A tryptophan in a β-strand, with a tyrosine two positions further on, gives this site its character: two broad aromatic side chains beside a helix that ends in a greasy valine pair. The target is Immunity protein 53 of a polymorphic toxin system, from Hymenobacteraceae, and the binder is an 87-residue minibinder. Structures and outcomes alike are computed predictions at the binding interface, not measurements.

Target sequence: MSDVKERIVKQGFWFYGGSIKKGVMIKAINYDFWYETEKEEGLDMEGEVPKLNENGEMYMITWTDATFNENESFKVGNLDLESTVNLAESVVGKINWIK
Starting binder sequence: PRLIVRLADGTVYDAEPAPEELRRLFEDLPVLNAVAFRDDDGDLLVLTFLADDDGNVAGIQVHDADGAPVLARIYDQNRIRVLARNQ

The two are predicted to dock like this:
């Protein structure tokens, strides 16, 4: 719906196997991706509420190629930017952040 | 770098880089990285982050300390529902 908002807050490069250049973006989104995913999968959401930070957002990691074209790959994220940066680096190792 | 693993019930664990000995158990998998944490029972679990043939981030898998897969429902690495309880 038109209420969904997202913005790119970080982007950077990493190298698979030390030589193959890849990209990554971190986006702030105004909904709890995991809550909505579980709800769409038909899980019992009784007592569950969306978990967002004090700005009504969470951060999602978007894996990309070296030109920042998004992959349809596994999505991960967290509630604060520092934890999300650490998460991205836990997945792929060192990231050269340009933003 | 610290990784926070959050279960569906809201329980939170700090994950650490997996020890080298445990990483060796996954040498035949296309592992980007591996982290370890302890569940509520004190059992050591390992999350592996996997790549596909093109080097894209493709998914995660949970293993016990012997390298065997753990039955778990994974929505992301910070929201894991372990289906194989200790019993």
């Amino acid at each position: 719906m038109s209420d969904v908002k997202e913005r790119i807050v970080k982007q950077g490069f990493w190298f698979y196997g030390g030589s193959i250049k890849k990209g990554v973006m971190i986006k702030a989104i105004n909904y709890d991706f995991w809550y909505e995913t579980e709800k769409e999968e038909g899980l019992d959401m009784e007592g569950e509420v969306p978990k967002l930070n004090e700005n009504g957002e969470m951060y999602m990691i978007t894996w990309t190629d070296a030109t920042f074209n998004e992959n349809e790959s596994f999505k991960v994220g967290n509630l604060d930017l520092e934890s999300t940066v650490n998460l991205a680096e836990s997945v792929v190792g060192k990231i050269n952040w340009i933003k | 770098p610290r990784l926070i693993v959050r279960l569906a019930d809201g329980t939170v664990y700090d994950a650490e880089p997996a020890p080298e000995e445990l990483r060796r158990l996954f040498e035949d998998l296309p592992v980007l990285n591996a982290v370890a944490f302890r569940d509520d029972d004190g059992d050591l679990l390992v999350l592996t982050f996997l790549a596909d043939d093109d080097g894209n981030v493709a998914g995660i898998q949970v293993h016990d300390a012997d390298g065997a897969p753990v039955l778990a429902r994974i929505y992301d690495q910070n929201r894991i529902r372990v289906l194989a309880r200790n019993q």

In the starting model, the binder's L32 covers the target's W14, Y16 and V91, and V57 covers W14, W63 and V91. N33 reaches the helix at S90, I60 meets F74, and R79 pairs with D32. Each step applies its mutations to the template, the best design so far. The template changes only when a step improves on it.

## Step 1

The mutations are A8→R, L32→M and V57→E. A8 has no steady partner. L32 packs against the target's W14, Y16 and V91; V57 lies against W14, W63 and V91, and its backbone hydrogen-bonds to S73. Together the mutations are predicted to be strongly harmful, and the template stays as it is. The model no longer settles on a reliable placement, so there are no new contacts to read. A charged E57 among aromatic and aliphatic target residues is a likely contributor, though the three changes are not separated.

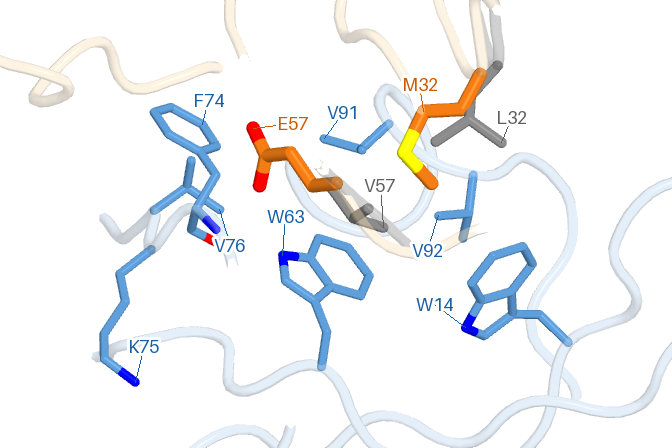
V57→E and L32→M laid onto the earlier design's pose, near the target's W14, W63 and V91, with old side chains gray, new ones orange and target residues blue. Dashes in these pictures mark polar contacts in a single prediction; some don't hold up in repeat predictions, and the text doesn't count them.

## Step 2

N33→Q and A58→F come together. The side chain of N33 hydrogen-bonds to the backbone of the target's S90 and rests on that residue, while A58 only grazes F74. The pair is predicted to be harmful, and the template is kept. Q33 retains the hydrogen bond but now leans on V91, and F58 gains little at F74. The whole pose shifts, and the binder's L32 loses W14 while A51 loses Y16. Those lost aromatic contacts probably outweigh the bond that survives.

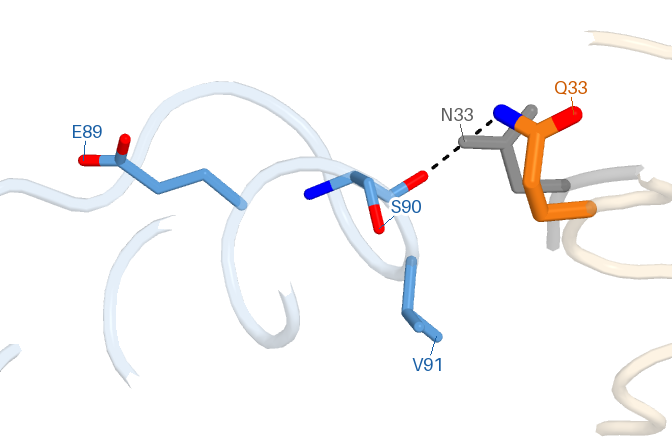
N33→Q beside the target's E89, S90 and V91.

## Step 3

This step pairs L32→M with I60→D. L32 again starts on the target's W14, Y16 and V91, and I60 sits on F74. Strong harm is the prediction, and the template is unchanged. No trustworthy pose emerges, so new contacts cannot be described. An acidic side chain is a poor partner for the phenyl ring of F74, which may explain part of the loss; the share of L32→M remains unknown.

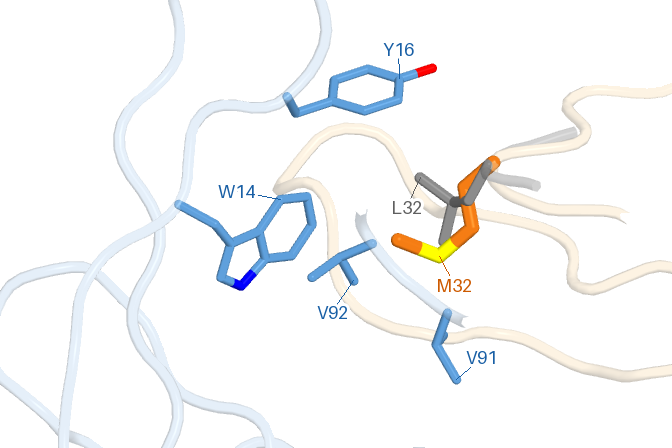
L32→M laid onto the earlier design's pose, near the target's W14, Y16, V91 and V92.

## Step 4

L29→E and V35→W are introduced, at two binder positions without steady target contacts. The combination is predicted to be helpful, and both mutations enter the template. W35 now packs against the target's S90 and hydrogen-bonds to its backbone, whereas E29 still touches nothing steadily. The pose also shifts: L32 reaches V92, F49 reaches F74 and A84 reaches N86. The large, partly polar tryptophan plausibly suits this stretch of helix, but E29 cannot be ruled out as a contributor.

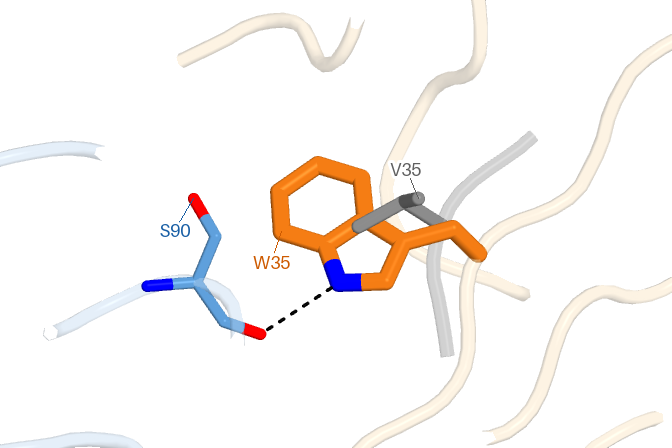
V35→W beside the target's S90.

## Step 5

N33→M and G59→Y are tried on the new template. N33 holds the backbone of the target's S90 through its side chain, and G59 lies at the fringe of F74. These mutations are predicted to be harmless, with no real change either way, so the template stands. M33 gives up the hydrogen bond but spreads over S90, V91, V92 and G93; Y59 adds little at F74. Elsewhere, R79 loses its salt bridge with E41, and the backbone of V57 gains a bond to S73. Greasy contact with the valines may offset the lost polar one.

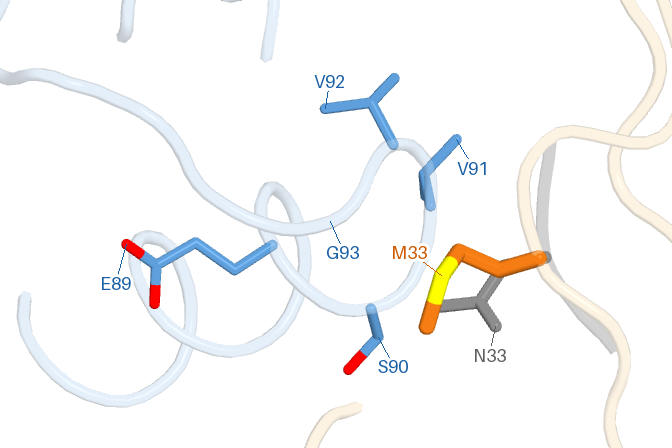
N33→M beside the target's S90, V91, V92 and G93.

## Step 6

Three acidic residues arrive at once: Q61→E, I74→E and L83→E. Neither Q61 nor I74 has a steady partner, while L83 packs on the target's N78. The set is predicted to be helpful, and all three mutations join the template. Yet E83 now only brushes N78 and L87, E61 and E74 touch nothing steadily, and two polar contacts elsewhere disappear: R79 with E41, and the backbone of A84 with N78. Q77 does gain F74. The contacts do not explain the gain, nor do they show which mutation matters.

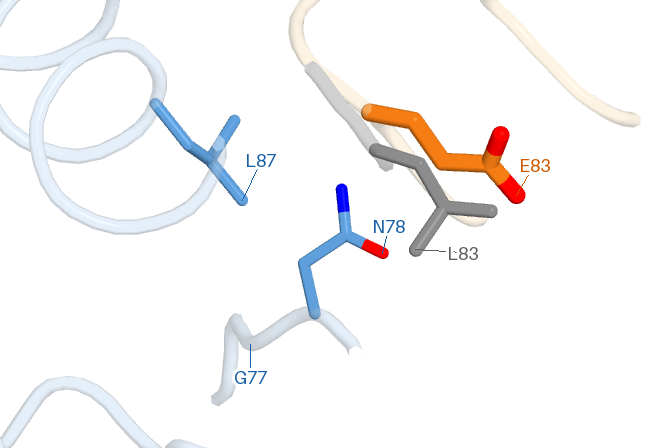
L83→E near the target's G77, N78 and L87.

## Step 7

P30→I, A51→Q and R81→G are combined. P30 skims the target's Y16, A51 packs on the same tyrosine, and R81 lies against W34. The outcome is predicted to be strongly harmful, leaving the template in place. Q51 keeps Y16, but I30 has no steady contact and G81, lacking a side chain, releases W34. L32 also loses V92, despite a new hydrogen bond from N56 to N71. Lost coverage fits the result, without showing which mutation is responsible.

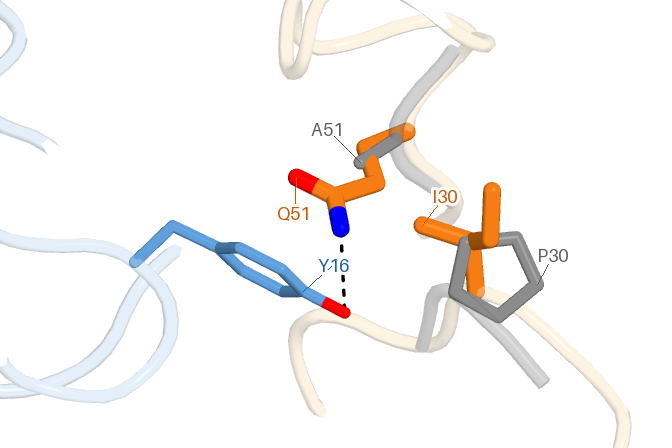
A51→Q and P30→I near the target's Y16.

## Step 8

W35→V and E83→L reverse two earlier mutations. W35 packs on the target's S90 and hydrogen-bonds to its backbone; E83 merely brushes N78 and L87. Reverting them is predicted to be harmful, and the template keeps W35 and E83. V35 loses S90 altogether, while L83 regains N78. F49 also leaves S90, and V82 leaves L87. Valine is too small and nonpolar to replace what tryptophan does here, a likely part of the cause, though L83 may share it.

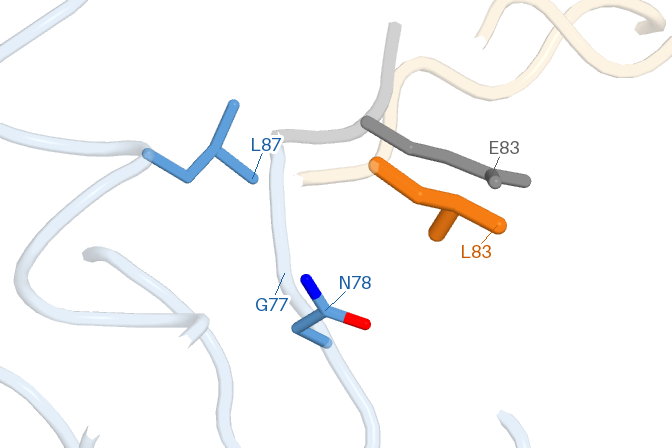
E83→L near the target's G77, N78 and L87.

## Step 9

V57→Y and E83→W both introduce large aromatic side chains. V57 packs on the target's W14 and W63, and E83 lies loosely by N78 and L87. Together they are predicted to be harmful; the template does not change. Y57 meets W63, S73, F74 and V91, but W83 gains no firm hold. Meanwhile I60 and Q77 both lose F74, and N56 loses N71. The bulk of Y57 may crowd out its neighbors, so that its extra contacts bring no net benefit.

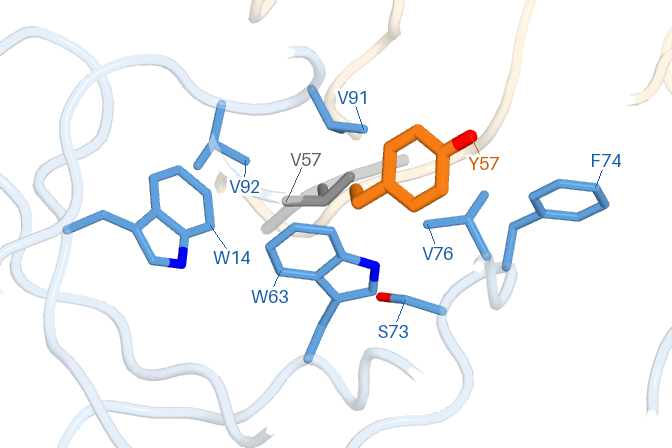
V57→Y among the target's W14, W63, S73, F74 and V91.

## Step 10

G59→N, R81→Q and A84→M are next. G59 grazes the target's F74, R81 packs on W34, and A84 packs on N86 and L87. A harmful effect is predicted, and the template is retained. Oddly, N59, Q81 and M84 all keep the partners of the residues they replace, and V57 and V82 even gain F74 and V76. The contacts therefore offer no explanation.

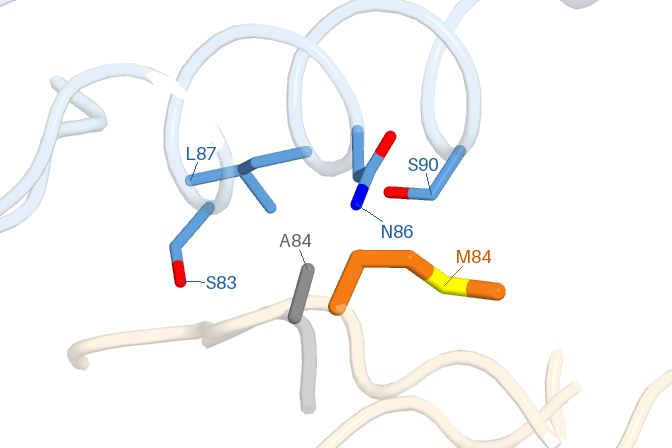
A84→M near the target's S83, N86, L87 and S90.

## Step 11

T11→R, G59→A and A84→L are made together. T11 has no steady partner, G59 skirts the target's F74, and A84 rests on N86 and L87. This trio is predicted to be strongly harmful, so the template remains. L84 keeps both partners and its backbone bonds to N78; R11 and A59 add nothing firm. The one contact lost is that of F49 with S90. That seems too little to account for so large an effect.

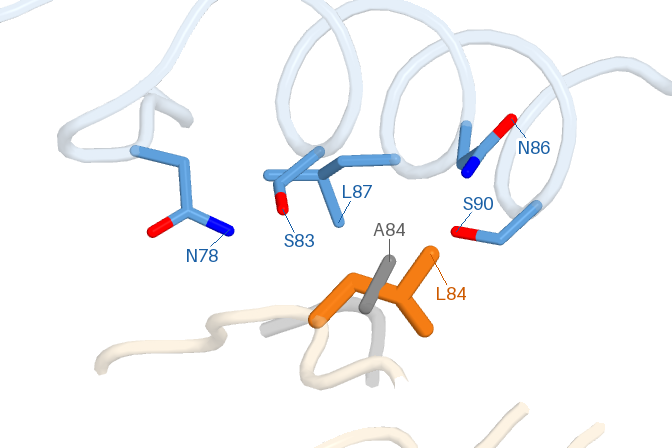
A84→L near the target's N78, S83, N86, L87 and S90.

## Step 12

F49→M is joined by G55→K. F49 packs on the target's S90 and V91, and G55 lies lightly against W14, Y16 and K22. The pair is predicted to be strongly harmful, and neither mutation is kept. M49 holds only V91, while K55 packs on Y16 and I20. W35 loses its hydrogen bond to the backbone of S90, and L32 trades V92 for V91. Losing the aromatic ring of F49 may loosen the grip on the helix, but K55 also brings a positive charge close to the target's K22.

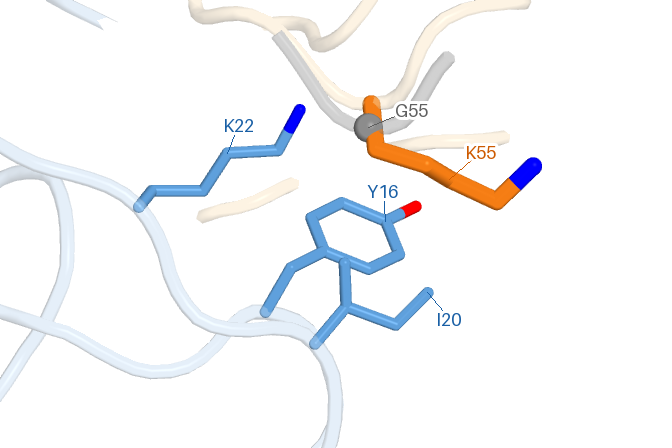
G55→K near the target's Y16, I20 and K22.

## Step 13

W35→E and F49→E place two acids against the target's helix. W35 packs on S90 and hydrogen-bonds to its backbone; F49 covers S90 and V91. Strong harm is predicted, and the template is untouched. The model gives no dependable pose, hence no new contacts. Replacing two aromatic residues with charged ones beside the greasy V91 is a plausible cause, with the two effects inseparable.

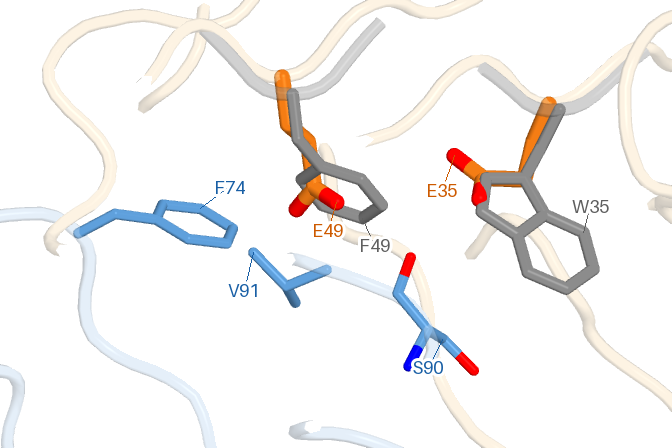
F49→E and W35→E laid onto the earlier design's pose, near the target's F74, S90 and V91.

## Step 14

L32→T and D54→Q are paired. L32 packs on the target's W14, Y16 and V92, and the backbone of D54 hydrogen-bonds to K22. The change is predicted to be harmless, roughly level with the template, which stays. T32 keeps all three partners and its side chain bonds to the backbone of V91. Q54 keeps the bond to K22, as might be expected when the backbone makes it.

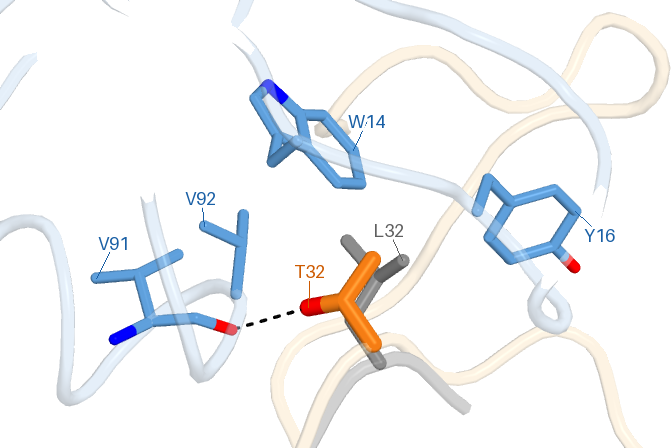
L32→T among the target's W14, Y16, V91 and V92.

## Step 15

A51→D and N86→H are tested. A51 packs on the target's Y16, and the binder's N86 packs on S83. Predicted to be harmless, they leave the template as it was. D51 adds a hydrogen bond to Y16, and H86 moves to E82. In exchange, L32 loses V92, V57 loses W14, and N56 swaps its bond to K22 for one to N71. The polar gains may simply balance these losses.

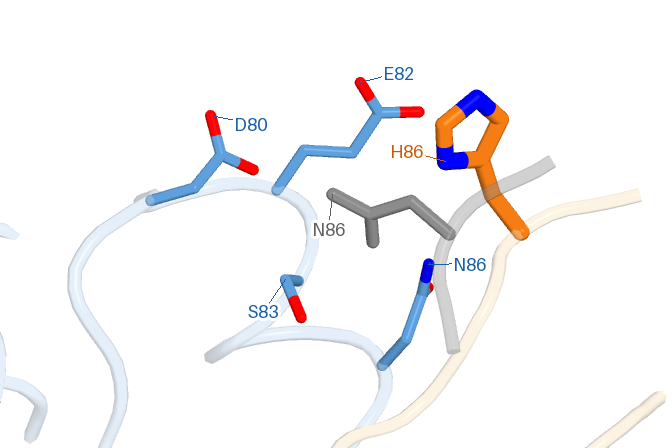
N86→H near the target's D80, E82, S83 and N86.

## Step 16

R81→S and N86→D are combined. R81 lies on the target's W34, and the binder's N86 on S83. They too are predicted to be harmless, and the template holds. S81 is too short to keep W34, while D86 bonds to the target's own N86 but sits near the like-charged E82. The mixed changes at D86 may cancel, and the contact with W34 appears dispensable in this setting.

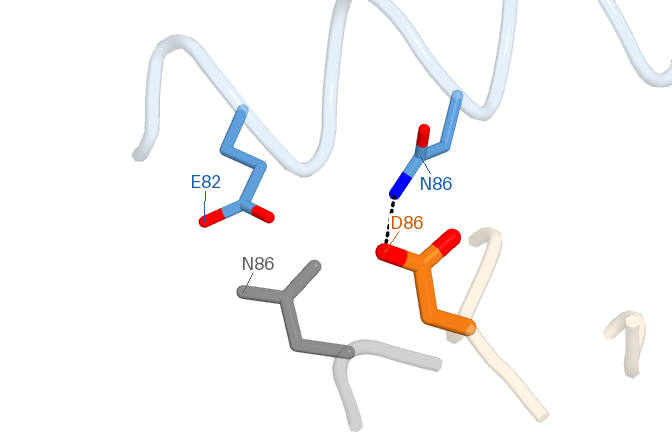
N86→D near the target's E82 and N86, with the old binder laid onto the new pose.

## Step 17

L3→A, F49→N and N86→A all shorten or remove greasy or polar side chains. L3 skims the target's L87 and S90, F49 packs on S90 and V91, and the binder's N86 rests on S83. The prediction is strongly harmful, and the template persists. A3 loses its partners, N49 keeps only V91, and A86 barely reaches the target's N86. V82 and A84 also release L87, despite a new salt bridge from R79 to E38. Replacing the phenyl ring of F49 with a small polar group probably contributes.

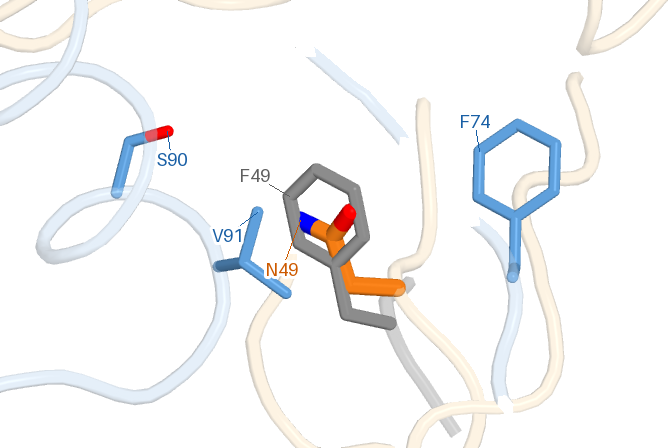
F49→N near the target's F74, S90 and V91.

## Step 18

L3→F enlarges one side chain, and L32→I reshapes another. L3 lies lightly by the target's L87 and S90; L32 packs on W14, Y16 and V92. Together they are predicted to be strongly harmful, and the template is kept. F3 now packs firmly on L87 and S90, but I32 loses W14, F49 loses S90 and V82 loses L87. The gain at F3 evidently does not compensate, and the two mutations cannot be told apart.

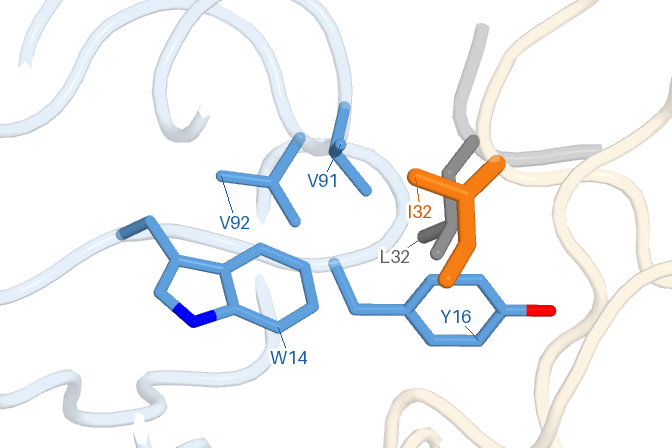
L32→I among the target's W14, Y16, V91 and V92.

## Step 19

L32→Q, I60→F and A84→E are applied. L32 packs on the target's W14, Y16 and V92, I60 on F74, and A84 on N86 and L87. They are predicted to be harmful, so the template is not replaced. Q32, F60 and E84 keep all those partners, and E84 adds a hydrogen bond to S90. Q77 loses F74 and V82 loses L87, but the contacts give no clear reason for the result.

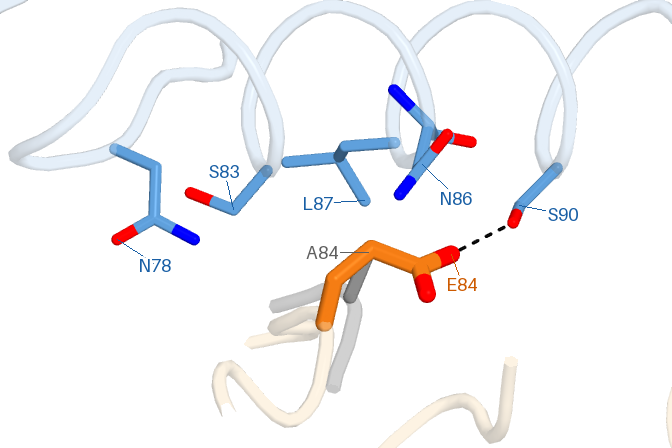
A84→E near the target's N78, S83, N86, L87 and S90.

## The best design and what the target wants

The best design is the template from step 6, carrying L29→E, V35→W, Q61→E, I74→E and L83→E. It is predicted to be far better than the start, with a confidently modelled interface.

Final binder sequence: PRLIVRLADGTVYDAEPAPEELRRLFEDEPVLNAWAFRDDDGDLLVLTFLADDDGNVAGIEVHDADGAPVLAREYDQNRIRVEARNQ

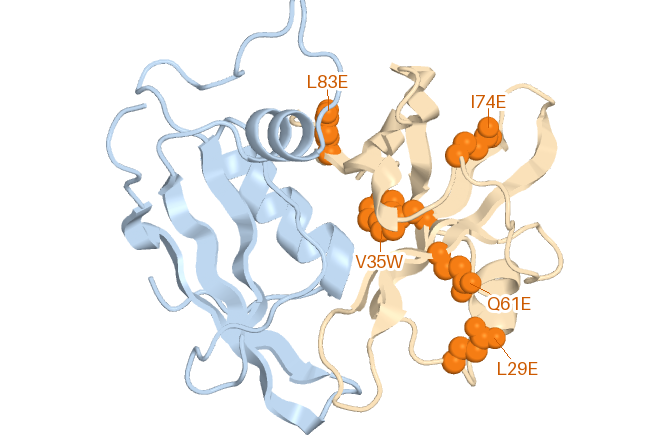
The whole final complex, with the target pale blue, the binder pale orange and the side chains that differ from the start shown as orange spheres.

The predictions favor a binder that covers the target's W14, Y16 and W63 with compact greasy residues and grips the helix end around S90 and V91 with aromatic ones. L32 and V57 do the first job. Methionine, isoleucine and glutamine at 32 all appear in harmful sets, though threonine is tolerated alongside D54→Q. At 57, both glutamate and tyrosine occur in harmful sets.

W35 and F49 do the second job. Tryptophan at 35 arrives with a gain, and both sets that remove it are harmful; at 49, methionine, glutamate and asparagine all accompany strong losses. I60 suits F74, and neither aspartate nor phenylalanine there comes with a benefit. A84 seems best left small, since methionine, leucine and glutamate all appear in harmful sets. Positions 33, 51, 81 and 86 are more forgiving, each tolerating at least one replacement.

The acids at 29, 61, 74 and 83 come with gains that their contacts do not explain. Every step changes more than one residue, so these are leanings rather than proofs: keep the greasy and aromatic core, avoid charge within it, and do not assume that more contacts mean a better predicted binder.